# Editing a minibinder against an N-acetyltransferase domain-containing protein

The target is an N-acetyltransferase domain-containing protein from Bacillaceae.

Target sequence: MLNIVPASNYDATTVETFFGDHWTSQTNRHELLTHGRFIEINGDRKGFYAIVPKEKGIGQLRTLYFTEQLQASLLLSLIDWIKDEAAENGYQQLMVFSHRLSTDTLFETWGFEKITGKPPISVDKPSEEGEWWMTSVTSSTNVDKTP

Starting binder sequence: SEEEAERKLRRFFFSLGLMDPPEPNGKYGDDPEFVRELVEVLKRVDKPEYRKLIEFLEKLAEALEEAEAAAQ

All structures and outcomes here are computed rather than measured, so real binding may differ.

## 1. Pro21 to Tyr

Problem: Does Pro21 to Tyr give better predicted affinity than the starting binder, our first baseline?

Solution: Yes, predicted affinity improves. Either side chain at this loop position only grazes target Glu68, and binder Met19 loses contact with target Leu75, so the contacts do not explain the gain. Tyr21 joins the baseline.

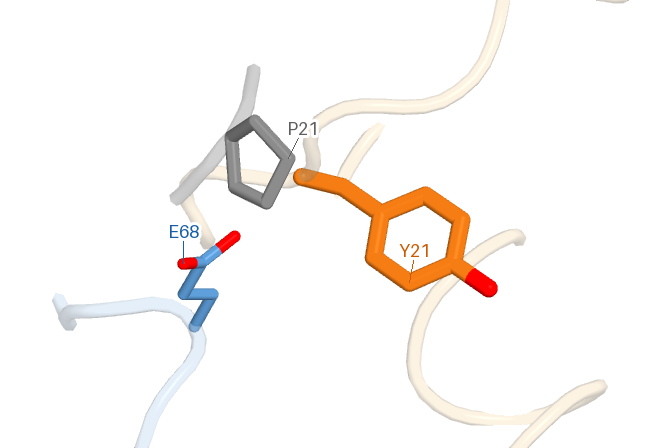
Pro21 to Tyr beside target Glu68, with the old side chain gray, the new one orange and the target blue. In every panel, a dashed line is a polar contact in that particular model; the discussion ignores those that don't recur across predictions.

## 2. Glu6 to Ile and Asp20 to Ile

Problem: How should Glu6 to Ile with Asp20 to Ile rank against the baseline?

Solution: Far below it in predicted binding. Glu6, in the binder's first helix, hydrogen-bonds to target Gln71, Ala72 and Ser73, while loop residue Asp20 pairs its backbone with target Phe66 and Glu68. The edited binder cannot be placed reliably. Isoleucine's lack of polar groups may matter at either site.

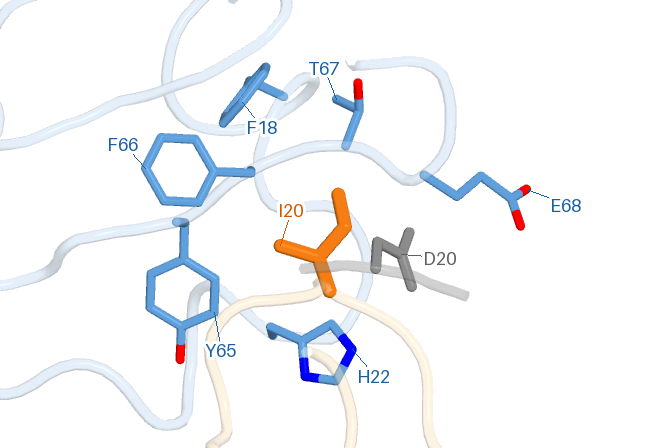
Asp20 to Ile near target His22, Tyr65, Phe66 and Glu68.

## 3. Leu64 to Pro

Problem: Can I make Leu64 to Pro without losing binding?

Solution: No, predicted binding drops sharply. Both residues touch target Leu101, but other contacts disappear, including binder Phe13 against target Leu76. Proline lacks a backbone hydrogen-bond donor and probably distorts the binder's third helix.

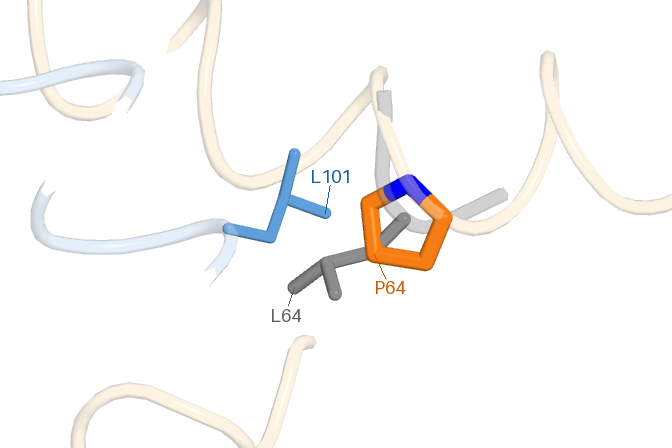
Leu64 to Pro beside target Leu101.

## 4. Phe13 to Leu and Leu16 to Ser

Problem: Does Phe13 to Leu with Leu16 to Ser improve binding, or is it a liability?

Solution: It is a predicted liability. In the first helix, Leu13 keeps target Ala72 and Leu75 but misses Leu76. Ser16 trades packing against target Ser102 for backbone hydrogen bonds to Arg100 and Ser102. Less nonpolar bulk at either position could be responsible.

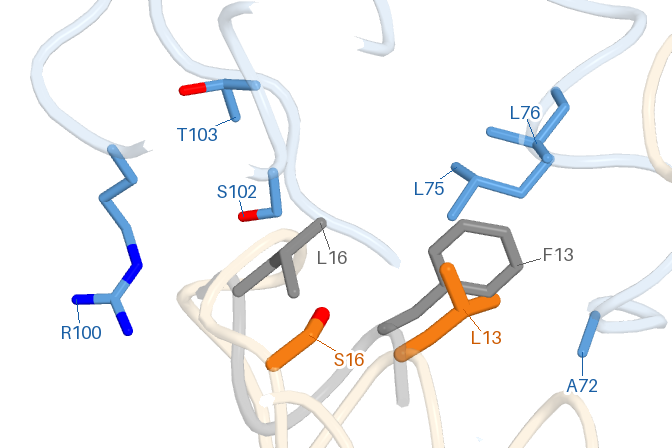
Phe13 to Leu and Leu16 to Ser with target Ala72, Leu75, Leu76, Arg100 and Ser102.

## 5. Glu6 to Asp and Ser15 to Thr

Problem: Do Glu6 to Asp and Ser15 to Thr give better affinity than the baseline?

Solution: No, predicted affinity is poorer. Thr15 keeps the backbone hydrogen bond to target Arg100, but Asp6 loses the bonds to target Gln71, Ala72 and Ser73. Aspartate may be too short, though the paired edits leave blame uncertain.

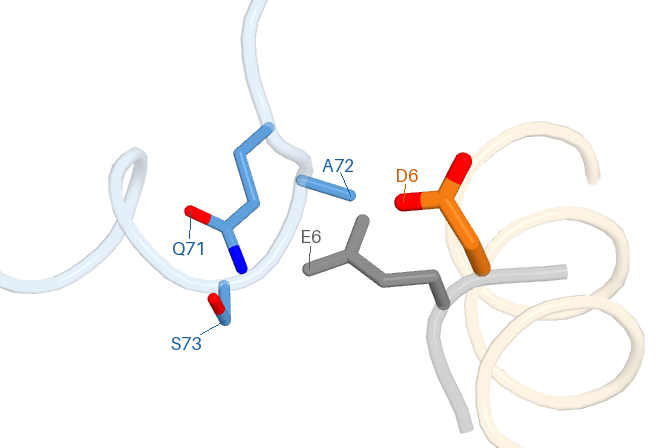
Glu6 to Asp beside target Gln71, Ala72 and Ser73.

## 6. Ser15 to Arg

Problem: Where should Ser15 to Arg rank against the baseline?

Solution: Far below it in modelled binding. This first-helix position loses its backbone hydrogen bond to target Arg100. Arginine's bulk, or repulsion between the positive charges, may push them apart.

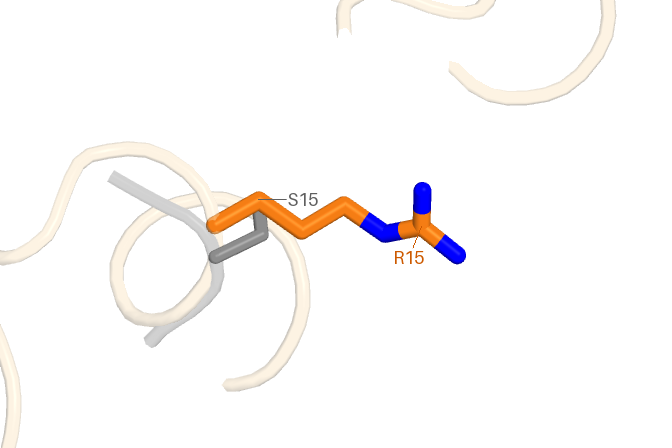
Ser15 to Arg, with no target residue close enough to draw.

## 7. Pro22 to Ser and Asp30 to Asn

Problem: Can I combine Pro22 to Ser and Asp30 to Asn without losing binding?

Solution: No, binding is expected to drop. In the binder's loop, Ser22 hydrogen-bonds to target Glu68 where proline rested against it, and Asn30 gives up the salt bridge to target Arg100. Lost rigidity or lost charge could explain the result.

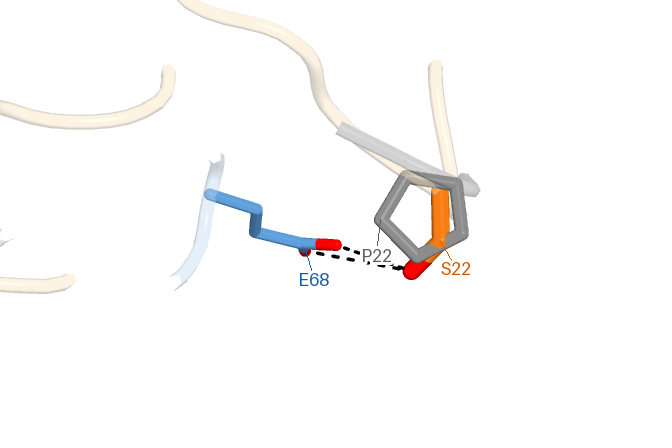
Pro22 to Ser beside target Glu68.

## 8. Leu9 to Phe

Problem: Is Leu9 to Phe an improvement or a liability?

Solution: A liability for predicted binding. Leu9, in the first helix, lies against target Ala72 and Ser73, whereas Phe9 meets Ala72 and Leu75. The binder shifts, and its Glu6 loses its hydrogen bonds to target Ser73, suggesting the ring is too bulky here.

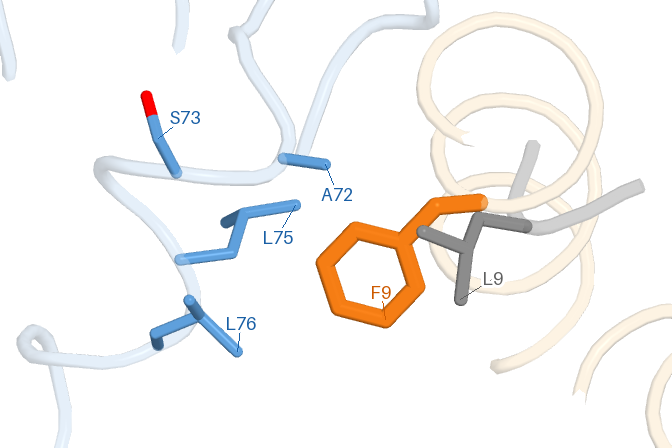
Leu9 to Phe among target Ala72, Ser73, Leu75 and Leu76.

## 9. Phe13 to Ile and Leu18 to Gln

Problem: Do Phe13 to Ile and Leu18 to Gln raise affinity above the baseline's?

Solution: No, computed affinity falls. As the binder moves, position 13 exchanges target Leu76 for Phe66. Loop residue 18 now touches target Tyr65, losing Leu64, Leu75 and backbone pairing with Phe66. Both replacements of binder Phe13 lose target Leu76, hinting that the ring's reach helps, but neither is tested alone.

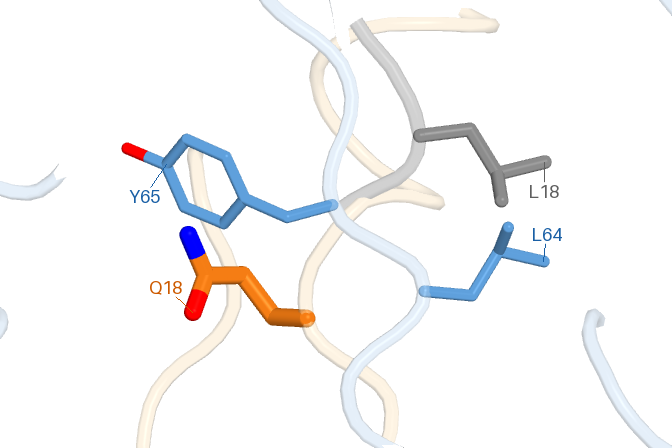
Leu18 to Gln near target Leu64 and Tyr65, with the old binder overlaid on the new pose.

## 10. Glu6 to Asn

Problem: How should Glu6 to Asn rank against the baseline?

Solution: Below it in predicted binding. Asn6 still hydrogen-bonds to the backbone of target Ala72 but lets go of Gln71 and Ser73. This isolated edit suggests that glutamate's length and charge suit the start of this target helix, where exposed backbone amides can welcome a carboxylate.

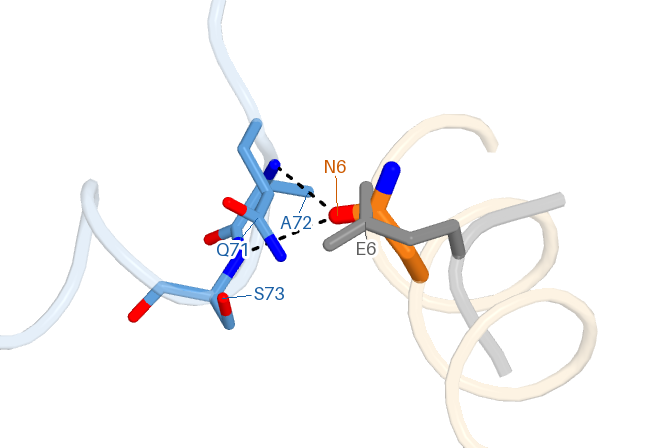
Glu6 to Asn beside target Gln71, Ala72 and Ser73.

## 11. Leu60 to Glu

Problem: Can I make Leu60 to Glu and keep binding?

Solution: No, predicted binding falls steeply. Leu60, in the third helix, nestles against target Leu101, Ser102 and Thr105. With glutamate, no dependable arrangement emerges, probably because burying a charge on this patch is costly.

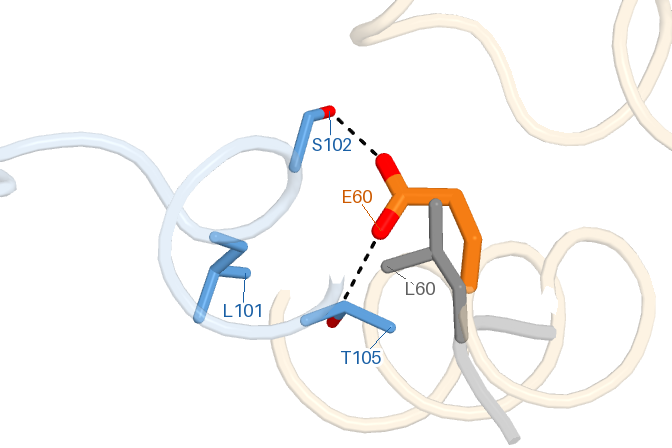
Leu60 to Glu with target Leu101, Ser102 and Thr105.

## 12. Leu53 to Phe

Problem: Does Leu53 to Phe improve binding, or is it a liability?

Solution: It improves predicted binding. This third-helix residue keeps target Leu76 and now reaches Trp110, while binder Leu9 and Tyr50 also close in on Leu76. Fuller hydrophobic packing appears to outweigh the losses, which include binder Asp30's salt bridge. Phe53 joins Tyr21 in the baseline.

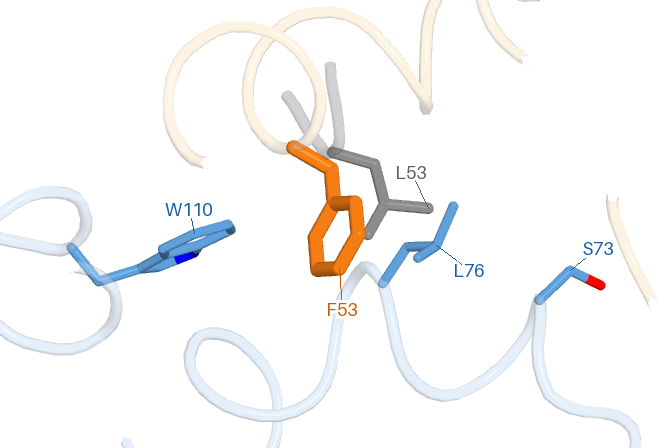
Leu53 to Phe with target Ser73, Leu76 and Trp110.

## 13. Glu6 to Ala and Arg11 to Asn

Problem: Do Glu6 to Ala and Arg11 to Asn give better affinity than the baseline?

Solution: No, predicted affinity is much poorer. Ala6 loses the hydrogen bonds to the backbone of target Ala72 and Ser73. Position 11, on the same binder helix, has no lasting target contact before or after, so Ala6 is the likelier, though unproven, cause.

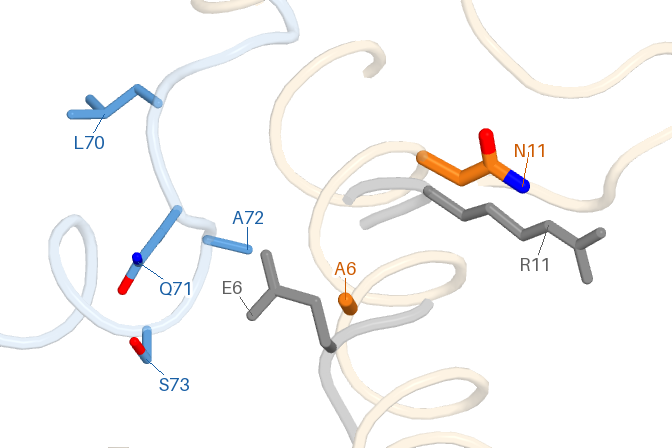
Glu6 to Ala and Arg11 to Asn with target Leu70 through Ser73.

## 14. Phe56 to Tyr

Problem: Where should Phe56 to Tyr rank against the baseline?

Solution: About level in predicted binding. Either ring in the third helix covers target Thr105, Leu106, Thr109 and Trp110. Tyrosine adds a hydrogen bond to target Ser102's backbone, perhaps only repaying the cost of taking its hydroxyl out of water. Phe56 stays.

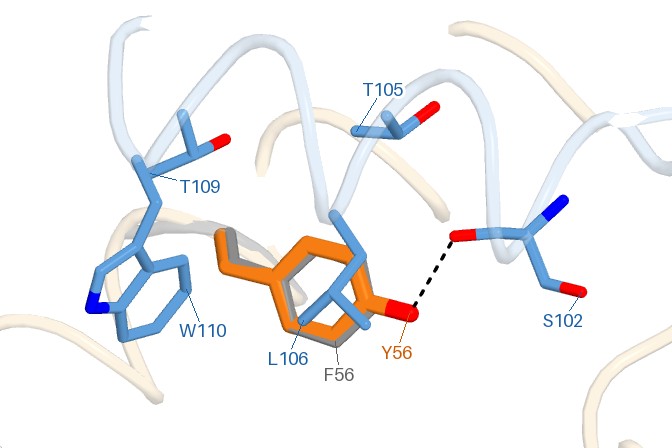
Phe56 to Tyr with target Ser102, Thr105, Leu106, Thr109 and Trp110.

## 15. Asp20 to His and Phe53 to Glu

Problem: Can I combine Asp20 to His and Phe53 to Glu without losing binding?

Solution: No, a large loss is predicted. The binder shifts, and position 20 leaves target Tyr65 and Phe66 for His22. Glu53 loses target Trp110 and sets a charge against nonpolar Leu76. Either change could be costly.

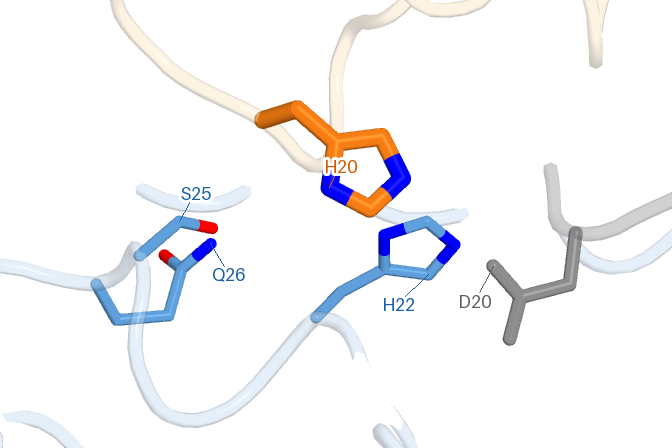
Asp20 to His near target His22, Ser25 and Gln26, with the old binder overlaid on the new pose.

## 16. Ser1 to Gly and Met19 to Asn

Problem: Is Ser1 to Gly with Met19 to Asn an improvement or a liability?

Solution: An improvement in predicted binding. Position 1 makes no persistent target contact either way. Loop residue 19 leaves target Leu70 and Ala72, and its backbone hydrogen-bonds to target His99. The binder resettles, bringing its Phe13 against target Phe66 and its Phe14 against target Thr67 and Glu68. This rearrangement may explain the gain, though neither edit is isolated. Both join the baseline.

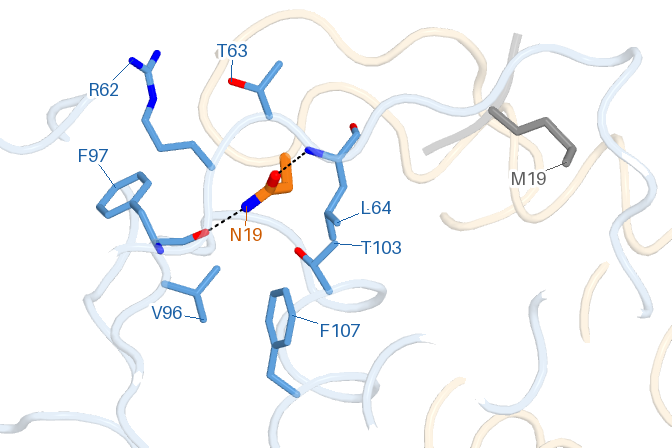
Met19 to Asn near target Arg62, Thr63, Leu64 and Phe107, with the old binder overlaid on the new pose.

## 17. Asn25 to Ser

Problem: Does Asn25 to Ser give better affinity than the baseline?

Solution: No, predicted affinity is about equal. This loop position loses its hydrogen bond to target His22, suggesting that the bond contributes little. Asn25 stays.

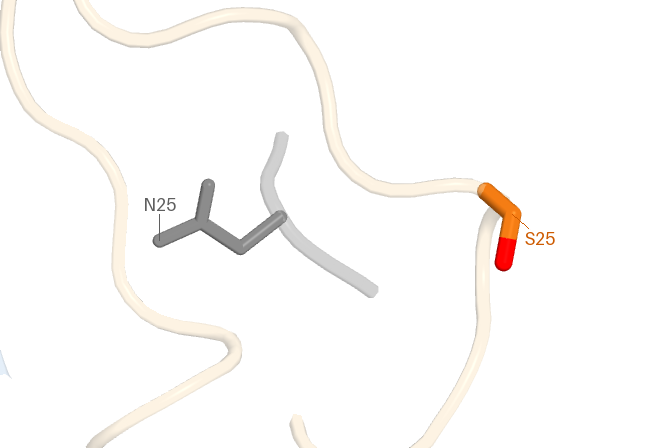
Asn25 to Ser, with the old binder overlaid on the new pose and no target residue close enough to draw.

## 18. Leu60 to Asn and Ala63 to Ser

Problem: How should Leu60 to Asn with Ala63 to Ser rank against the baseline?

Solution: Below it in modelled binding. Asn60 gains a hydrogen bond to target Ser102, but both third-helix positions stop packing against target Leu101. Together with Leu60 to Glu, this suggests the patch prefers nonpolar partners.

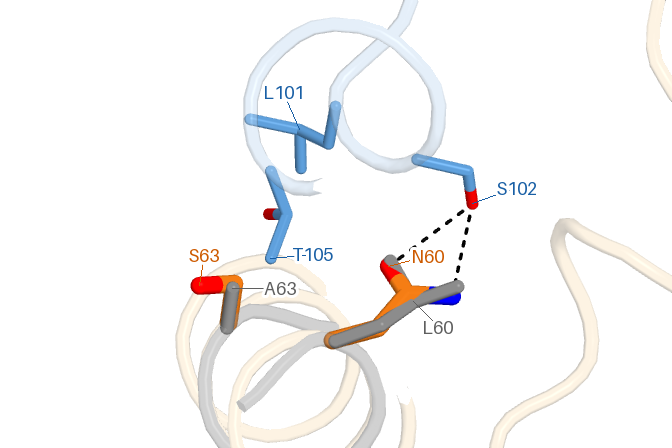
Leu60 to Asn and Ala63 to Ser with target Leu101, Ser102 and Thr105.

## What this target wants

The best design is design 16, which carries Ser1 to Gly, Met19 to Asn, Pro21 to Tyr and Leu53 to Phe. It is predicted to bind far better than the starting binder, with a confidently modelled interface.

Final sequence: GEEEAERKLRRFFFSLGLNDYPEPNGKYGDDPEFVRELVEVLKRVDKPEYRKFIEFLEKLAEALEEAEAAAQ

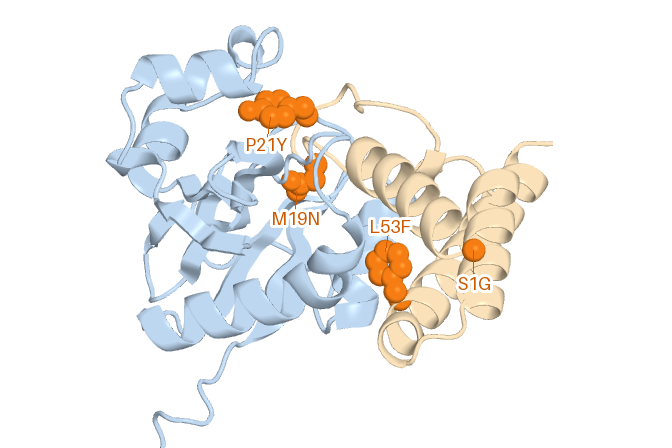
The final complex, with the target pale blue, the binder pale orange and the changed side chains as orange spheres.

The predictions favor a hydrophobic face on the binder's third helix: Phe53 against target Leu76, Phe or Tyr at 56 against target Leu106 and Trp110, and nonpolar residues at 60, 63 and 64 around target Leu101.

On the first helix, they favor glutamate at 6 to reach the backbone of target Ala72 and Ser73, leucine at 9, a small serine at 15 near target Arg100, and probably phenylalanine at 13.

In the loop, they favor Tyr21, which ends up against target Ser25 and Gln26. Asn19 and Asp20, the latter now forming a salt bridge with target Arg62, have support only from paired edits.

The predictions argue against shortening Glu6, enlarging binder positions 9 or 15, placing proline at 64, and putting polar or charged side chains at 60, or probably a charge at 53. An added hydrogen bond does not by itself promise better predicted binding, especially when it costs hydrophobic packing.